# A three-stranded minibinder on the edge of a leucine-rich repeat domain

The surface covered here has two parts: a charged helix near the start of the target chain, and the exposed last strand of the repeat sheet with the loops that follow it. The helix offers acids and arginines around a few small greasy patches. The strand offers free backbone, and the tail beyond it is mostly hydrophobic. The target is the Leucine Rich repeats (2 copies) protein from Jannaschia aquimarina, possibly one domain of a longer chain. Structures and binding outcomes on this page all come from a prediction model; nothing here has been measured.

Target sequence: MATYRQMTNPIQRELEWARQLDQSEKLERERRISEERAPETGARTEALRRINEAQSSNAQRIDLSGLRIDRIPSEIADLKRVLTVDLSGTQVKDLAPIAGMKALRSLNLRDTPVADLTPLADLHDLELLSLDGTSVLDITDIKI

Starting binder, 80 residues: MKLLINSRFGGLRVYFIISASPSSSSNSSPISFTPFIEYLEDSKESDEEIKKNIERVKKLKDSALKLKKEYIEKEKKKKQ

Co-folded model of the target and the binder:
């Protein structure tokens, strides 16, 4: 039986989880940005390289953060085992390529120009969505 | 099911926790939308920008409330 103290604030536990994840992602993002300041054409090539590597290794996470891409490569949809997509710090606006990734649990859109969340409508397993630094004001497209 | 959505407008940090409770509840919505608003220290925003960002947070909160209302209406139709 859980004690009262352990369950007095279930919102606080989830907020603490979000803070810990946000701090970890912030540190990784800063490190990757310093390493990957490639031009936009080079950034798309690097994004494809990461997607191909993730597919061949059956990765559960695809990290495109900090890459100066303005479109998600359509090849991302081939990543059947991916649960986490990090697009933070990219110039991505159109989320259509991830609309079929039904197993997705975590999506980081921090500091992107995303405004339209309709492609997320069928991602029912989603557990974390970071909209920090976006202009999103309408989340009704996330169907629960 | 639990979904955490976070966002930030200037020095205002917003978390929305969307959780669906088991359907055994007889009198309440099985979905809760709990906004938590946190003001980040050392924000250097002017009073006008703070007011603008409060308005943005209010719009996002209204969007979450709309989503809750749509879910409740959907569940009422399933139970007819």

The binder folds as three strands and a long helix. Its first strand (L3 to F9) pairs with target residues E127 to L131 through backbone hydrogen bonds. Strands 2 and 3 face the target's helix, from I11 to R29. The binder's helix lies over the target's tail, where L60 meets L137, S63 bonds with D138 and L67 reaches T140 and I144. Each round below compares its replacements with the baseline, the best design at that point.

## 1. M1→N + L67→F

Against the target, M1→N + L67→F is predicted to make for a worse binder, and the starting design remains the baseline. M1 opens strand 1 and rests against target I144; L67, on the helix, covers T140 and I144. Neither new side chain is placed with confidence, so the new contacts cannot be read. Polar asparagine is probably a poor match for greasy I144, and phenylalanine may be too bulky for its spot, but the pair is not separated.

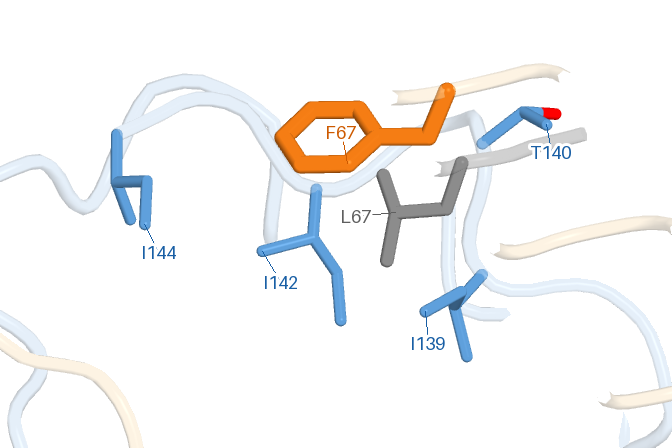
Close-up of L67→F, with the old side chain in gray, the new one in orange and target residues I139, T140, I142 and I144 in blue. In every panel, a dashed line is a polar contact in that particular model; the text goes by what most predictions agree on, which may be fewer bonds.

## 2. I17→H

If I17→H is introduced, the computed verdict for binding is improvement, and the histidine joins the baseline. Position 17 is on strand 2, facing the target's helix. The isoleucine only leans on E14, an acid it cannot bond with. The histidine touches both I11 and E14 and adds a hydrogen bond to E14. A polar ring likely suits this acidic spot better than a purely greasy chain, even though L3, L4 and I31 each give up a contact elsewhere.

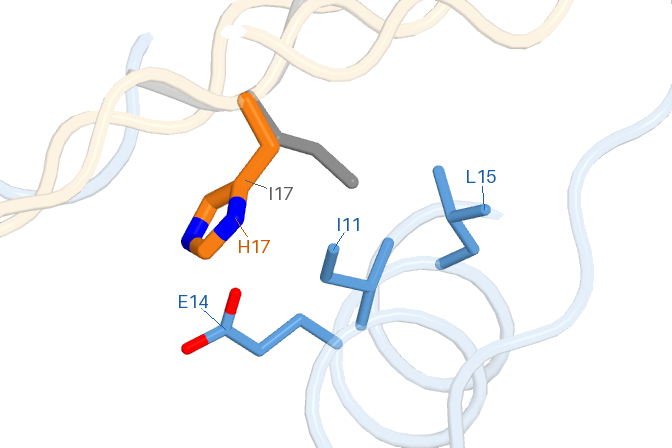
Close-up of I17→H beside target residues I11, E14 and L15.

## 3. K68→L

The K68→L variant will presumably show stronger predicted binding than the running best, so it becomes the baseline. Position 68 is on the binder's helix, and neither the lysine nor the leucine makes a lasting contact with the target. The one recorded change nearby is a loss: neighboring L67 no longer touches T140. The contacts therefore do not explain the gain.

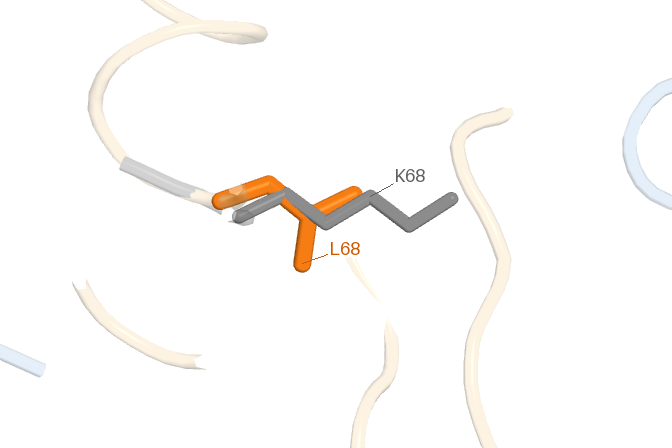
Close-up of K68→L, where no target residue is close enough to be drawn.

## 4. E75→I

With E75→I in place, the binder is predicted to bind the target as before, and the baseline keeps its glutamate. Residue 75 is near the end of the helix and has no settled target contact in either form. Swapping a charge for a greasy chain removes nothing from the interface and adds nothing to it, which fits the flat result.

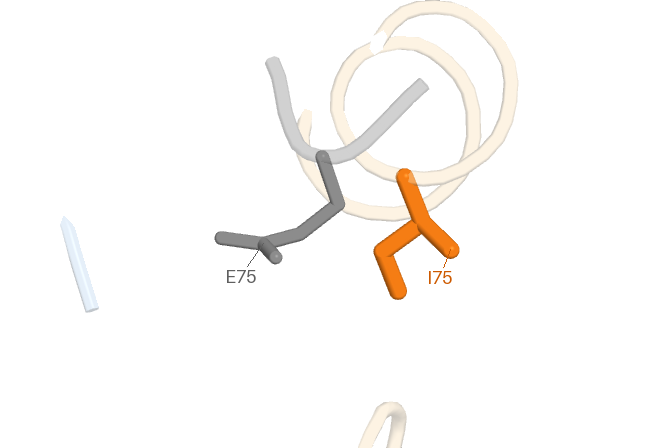
Close-up of E75→I, where no target residue is close enough to be drawn.

## 5. L60→M

Against the target, L60→M makes for a worse binder by prediction, and the leucine stays. L60 sits on the helix, firmly against target L137. The methionine spreads over L131, V136, L137 and I139 but touches them all only loosely. I5 moves its contact from L129 to L131, and L67 regains T140, yet neither makes up the difference. A longer, more flexible chain probably fills this greasy site less well.

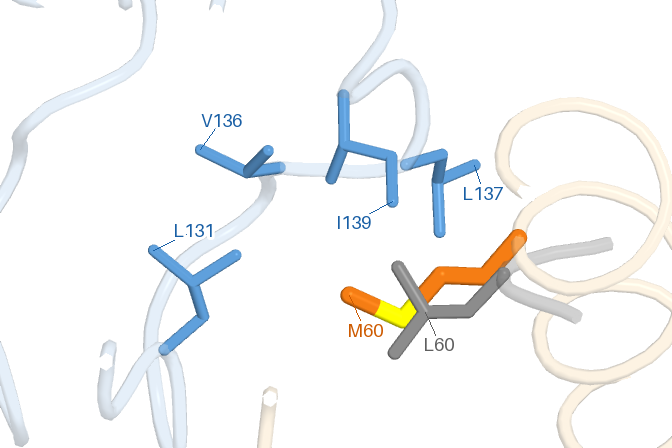
Close-up of L60→M beside target residues L131, V136, L137 and I139.

## 6. R8→E

If R8→E is introduced, the verdict for binding is expected to be severe impairment, and the baseline is unchanged. R8, on strand 1, forms a salt bridge with target D132, although the target's K26 and R110 are also near. The glutamate stays beside D132, where the two negative charges now repel. The whole pose shifts; S7 gains a backbone hydrogen bond to D132, while F36 loses R19. Reversing the charge next to an acid is the likely cause.

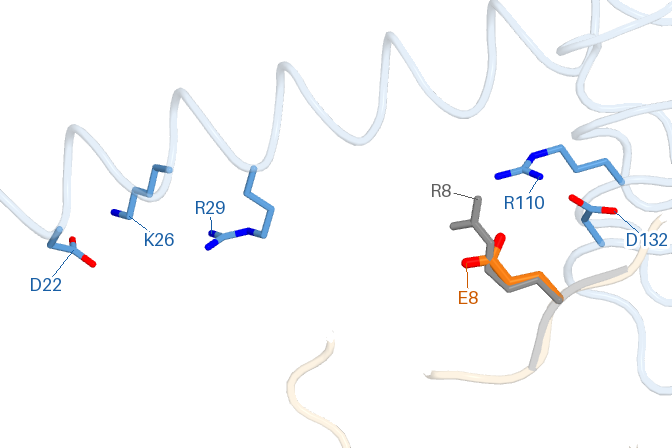
Close-up of R8→E beside target residues D22, K26, R29, R110 and D132.

## 7. I5→R + E38→R

The I5→R + E38→R variant will presumably show far weaker predicted binding than the running best, so neither replacement is kept. I5 is a strand 1 residue lying against target L129 and I139. E38, on strand 3, is only loosely near R19. Neither arginine is placed with confidence. One puts a charge where a greasy chain was, and the other brings a positive charge toward R19; either could hurt, and this round cannot say which does.

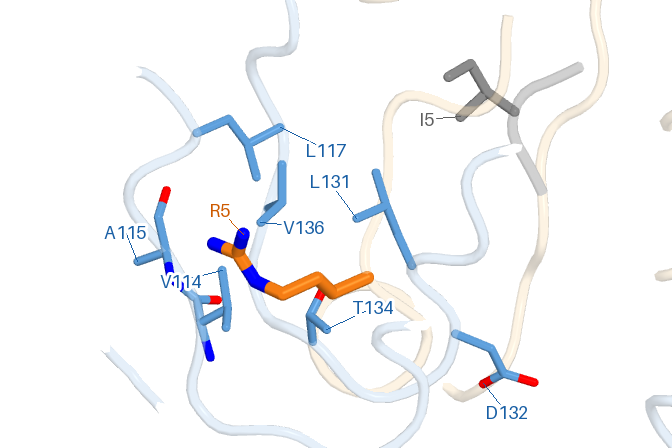
Close-up of I5→R, with the variant laid onto the earlier design's pose, beside target residues V114, A115, L117, L131, D132, T134 and V136.

## 8. L4→A + S32→A

Carrying L4→A + S32→A, the binder is modelled to bind the target about as before, and the baseline stays. L4 is on strand 1, where its side chain covers target L128 while its backbone bonds with E127 and L129. The alanine gives up the L128 contact but keeps both backbone bonds, which may be why so little is lost. S32, on strand 3, touches nothing on the target before or after. The pose does shift, and N6, Y15 and F36 each drop a contact.

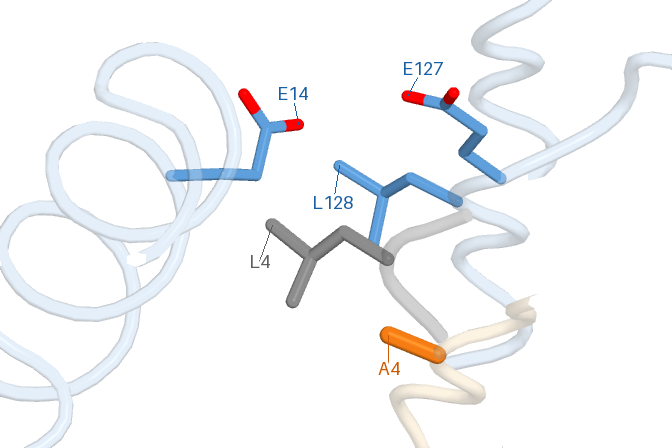
Close-up of L4→A beside target residues E14, E127 and L128.

## 9. L3→W

Against the target, L3→W is predicted to make for a far worse binder, and the leucine remains. L3 is near the start of strand 1, tucked against target L126 and E127. The tryptophan is not placed with confidence, so its own contacts are unknown. Its size is the simplest suspect: a large ring system may not fit where a leucine did.

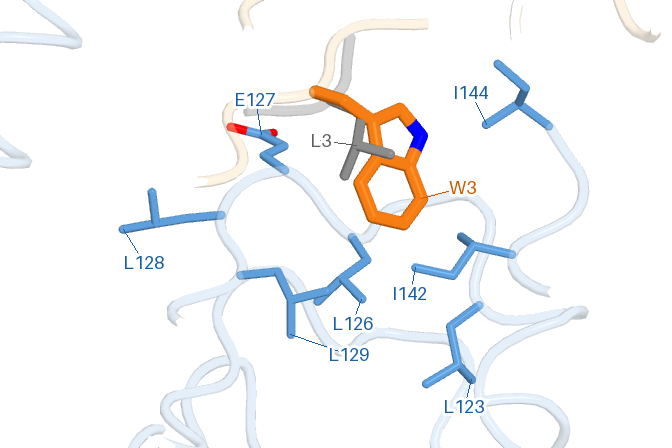
Close-up of L3→W beside target residues L123, L126, E127, L128, L129, I142 and I144.

## 10. E38→Y

If E38→Y is introduced, the computed verdict for binding is impairment, and the glutamate stays. The tyrosine gains contacts that the glutamate lacks, lying against L15 and A18 on the target's helix. The pose shifts with it: H17 loses its hydrogen bond to E14, T34 leaves I11, and F36 trades R19 for E14. I54 picks up target M7. The local gain probably costs more than it brings, because neighboring contacts are disturbed.

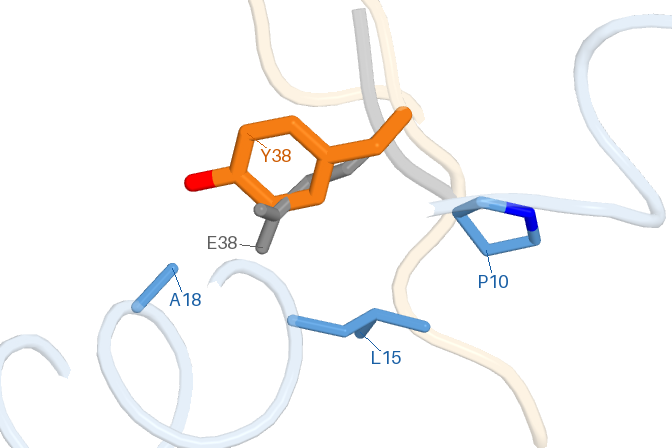
Close-up of E38→Y, with the old binder laid onto the new pose, beside target residues P10, L15 and A18.

## 11. K74→R

The K74→R variant will presumably show predicted binding on par with the running best, and the lysine is retained. K74 is near the end of the helix, where its side chain hydrogen-bonds to the backbone of target I144. The arginine, also positive and able to bond, makes the same contact. That likeness fits the level result, despite a shift in the pose.

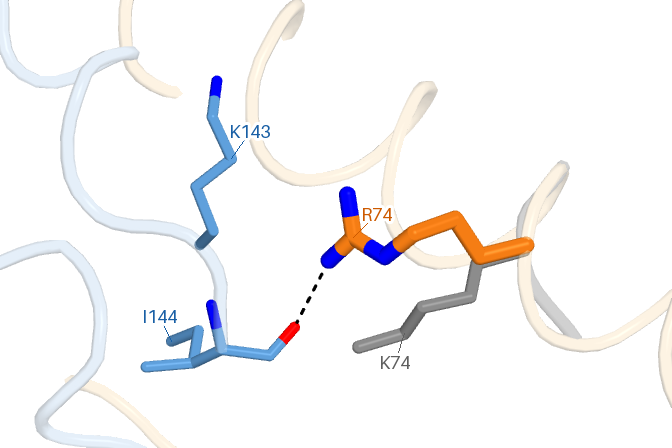
Close-up of K74→R, with the old binder laid onto the new pose, beside target residues K143 and I144.

## 12. N6→L + K74→I

With N6→L + K74→I, the binder is expected to bind the target about as before, so the baseline does not move. N6 is mid-strand 1: its backbone pairs with L129 and L131, and its side chain bonds with S130. The leucine keeps the backbone pairing and touches L128 and S130, but loses the side-chain bond. The isoleucine at 74 drops the bond to I144. Retained backbone pairing may cushion these losses, though the two effects cannot be told apart.

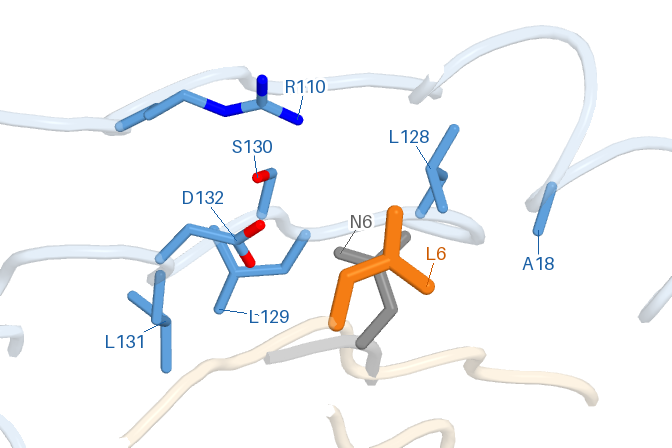
Close-up of N6→L beside target residues A18, R110, L128, L129, S130, L131 and D132.

## 13. E38→D + S63→G

Against the target, E38→D + S63→G makes for a far worse binder in the model, and neither is adopted. D38 actually gains a salt bridge with R19. S63, on the helix, hydrogen-bonds to D138 and to the backbone of I139 and T140; glycine has no side chain to do so and only grazes I139 and T140. Those lost bonds are the likelier cause, but the pair is not separated.

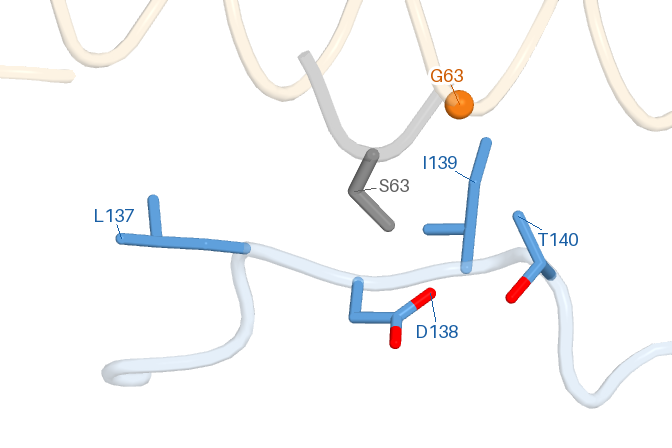
Close-up of S63→G beside target residues L137, D138, I139 and T140.

## 14. I31→A + S43→V

If I31→A + S43→V is introduced, the verdict for binding is predicted to be improvement, and both enter the baseline. Position 31 is on strand 3 and 43 is in a loop; neither touches the target in the baseline or the variant. The recorded changes are losses, of the H17 bond to E14 and the F36 contact with R19. The contacts do not account for the gain, nor show which replacement matters.

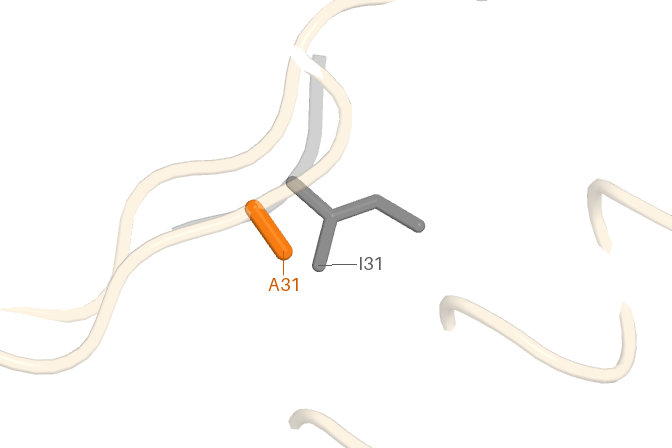
Close-up of I31→A, where no target residue is close enough to be drawn.

## 15. E38→A + L60→V

The E38→A + L60→V variant will presumably show far weaker predicted binding than the running best, and the baseline holds. Neither new side chain is placed with confidence. Valine is shorter than leucine and may reach L137 poorly, while alanine removes the charge near R19. The round does not divide the blame.

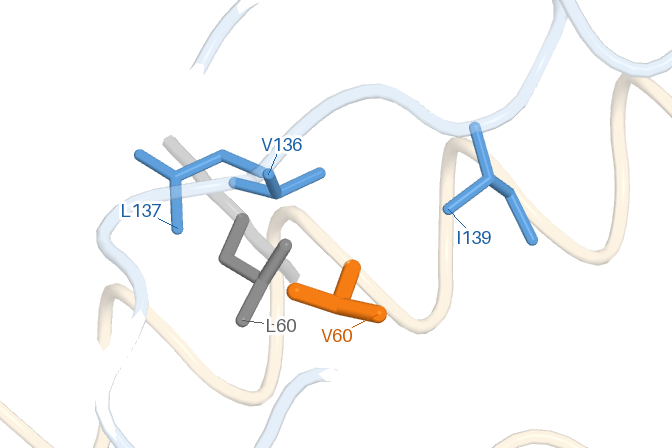
Close-up of L60→V beside target residues V136, L137 and I139.

## 16. N6→K + S28→M

With N6→K + S28→M, the binder is predicted to bind the target more readily, and both join the baseline. K6 keeps the backbone pairing with L129 and L131, adds salt bridges with D22 and D132, and touches A18 and S130. Y15 and R13 also gain contacts with D22, while R8 loses its salt bridge with D132. M28, in a loop, has no settled target contact. A positive chain between two acids is the plausible source of the gain, though methionine's share is untested.

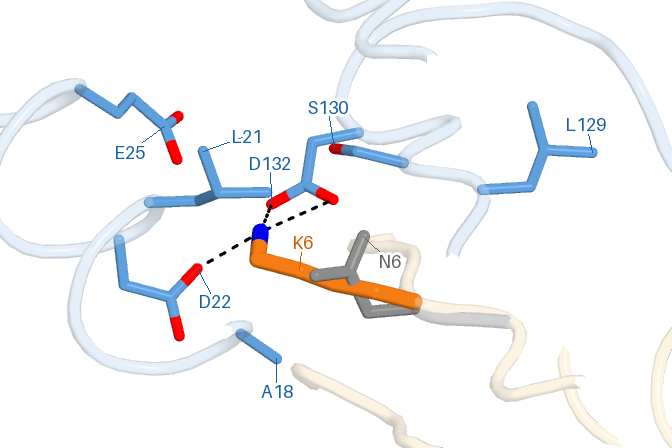
Close-up of N6→K beside target residues A18, L21, D22, E25, L129, S130 and D132.

## The resulting design

The best design is the one from round 16, carrying I17→H, I31→A, S43→V, K68→L, N6→K and S28→M. It is predicted to bind far better than the starting design, with a confidently modelled interface.

Final sequence: MKLLIKSRFGGLRVYFHISASPSSSSNMSPASFTPFIEYLEDVKESDEEIKKNIERVKKLKDSALKLLKEYIEKEKKKKQ

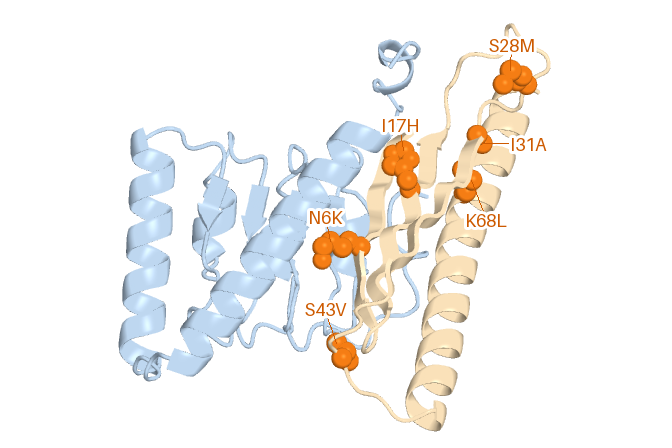
The whole final complex, with the target in pale blue, the binder in pale orange and the side chains that differ from the start as orange spheres.

## What this target wants from a binder

The predictions favor a first strand that pairs with E127 to L131 through its backbone. At position 3, leucine is preferred to tryptophan. Position 4 seems forgiving, since alanine holds level while the backbone bonds remain. Position 5 probably wants a greasy chain, though arginine was tried there only alongside another replacement.

Around the target's acids, positive or polar chains do best. Position 8 should not be negative. Lysine looks favorable at 6, where it meets D22 and D132, and histidine beats isoleucine at 17, beside E14. Position 38 is best left as glutamate: tyrosine alone weakens the prediction, and arginine, aspartate and alanine all appear in weaker pairs.

On the helix, leucine at 60 is favored against L137; methionine is worse, and valine falls in a pair. Serine at 63 likely earns its place by bonding around D138, and leucine at 67 looks safer than phenylalanine. Position 74 tolerates change. Predicted gains also come with replacements that never touch the target, as at 68, so contacts alone are an incomplete guide.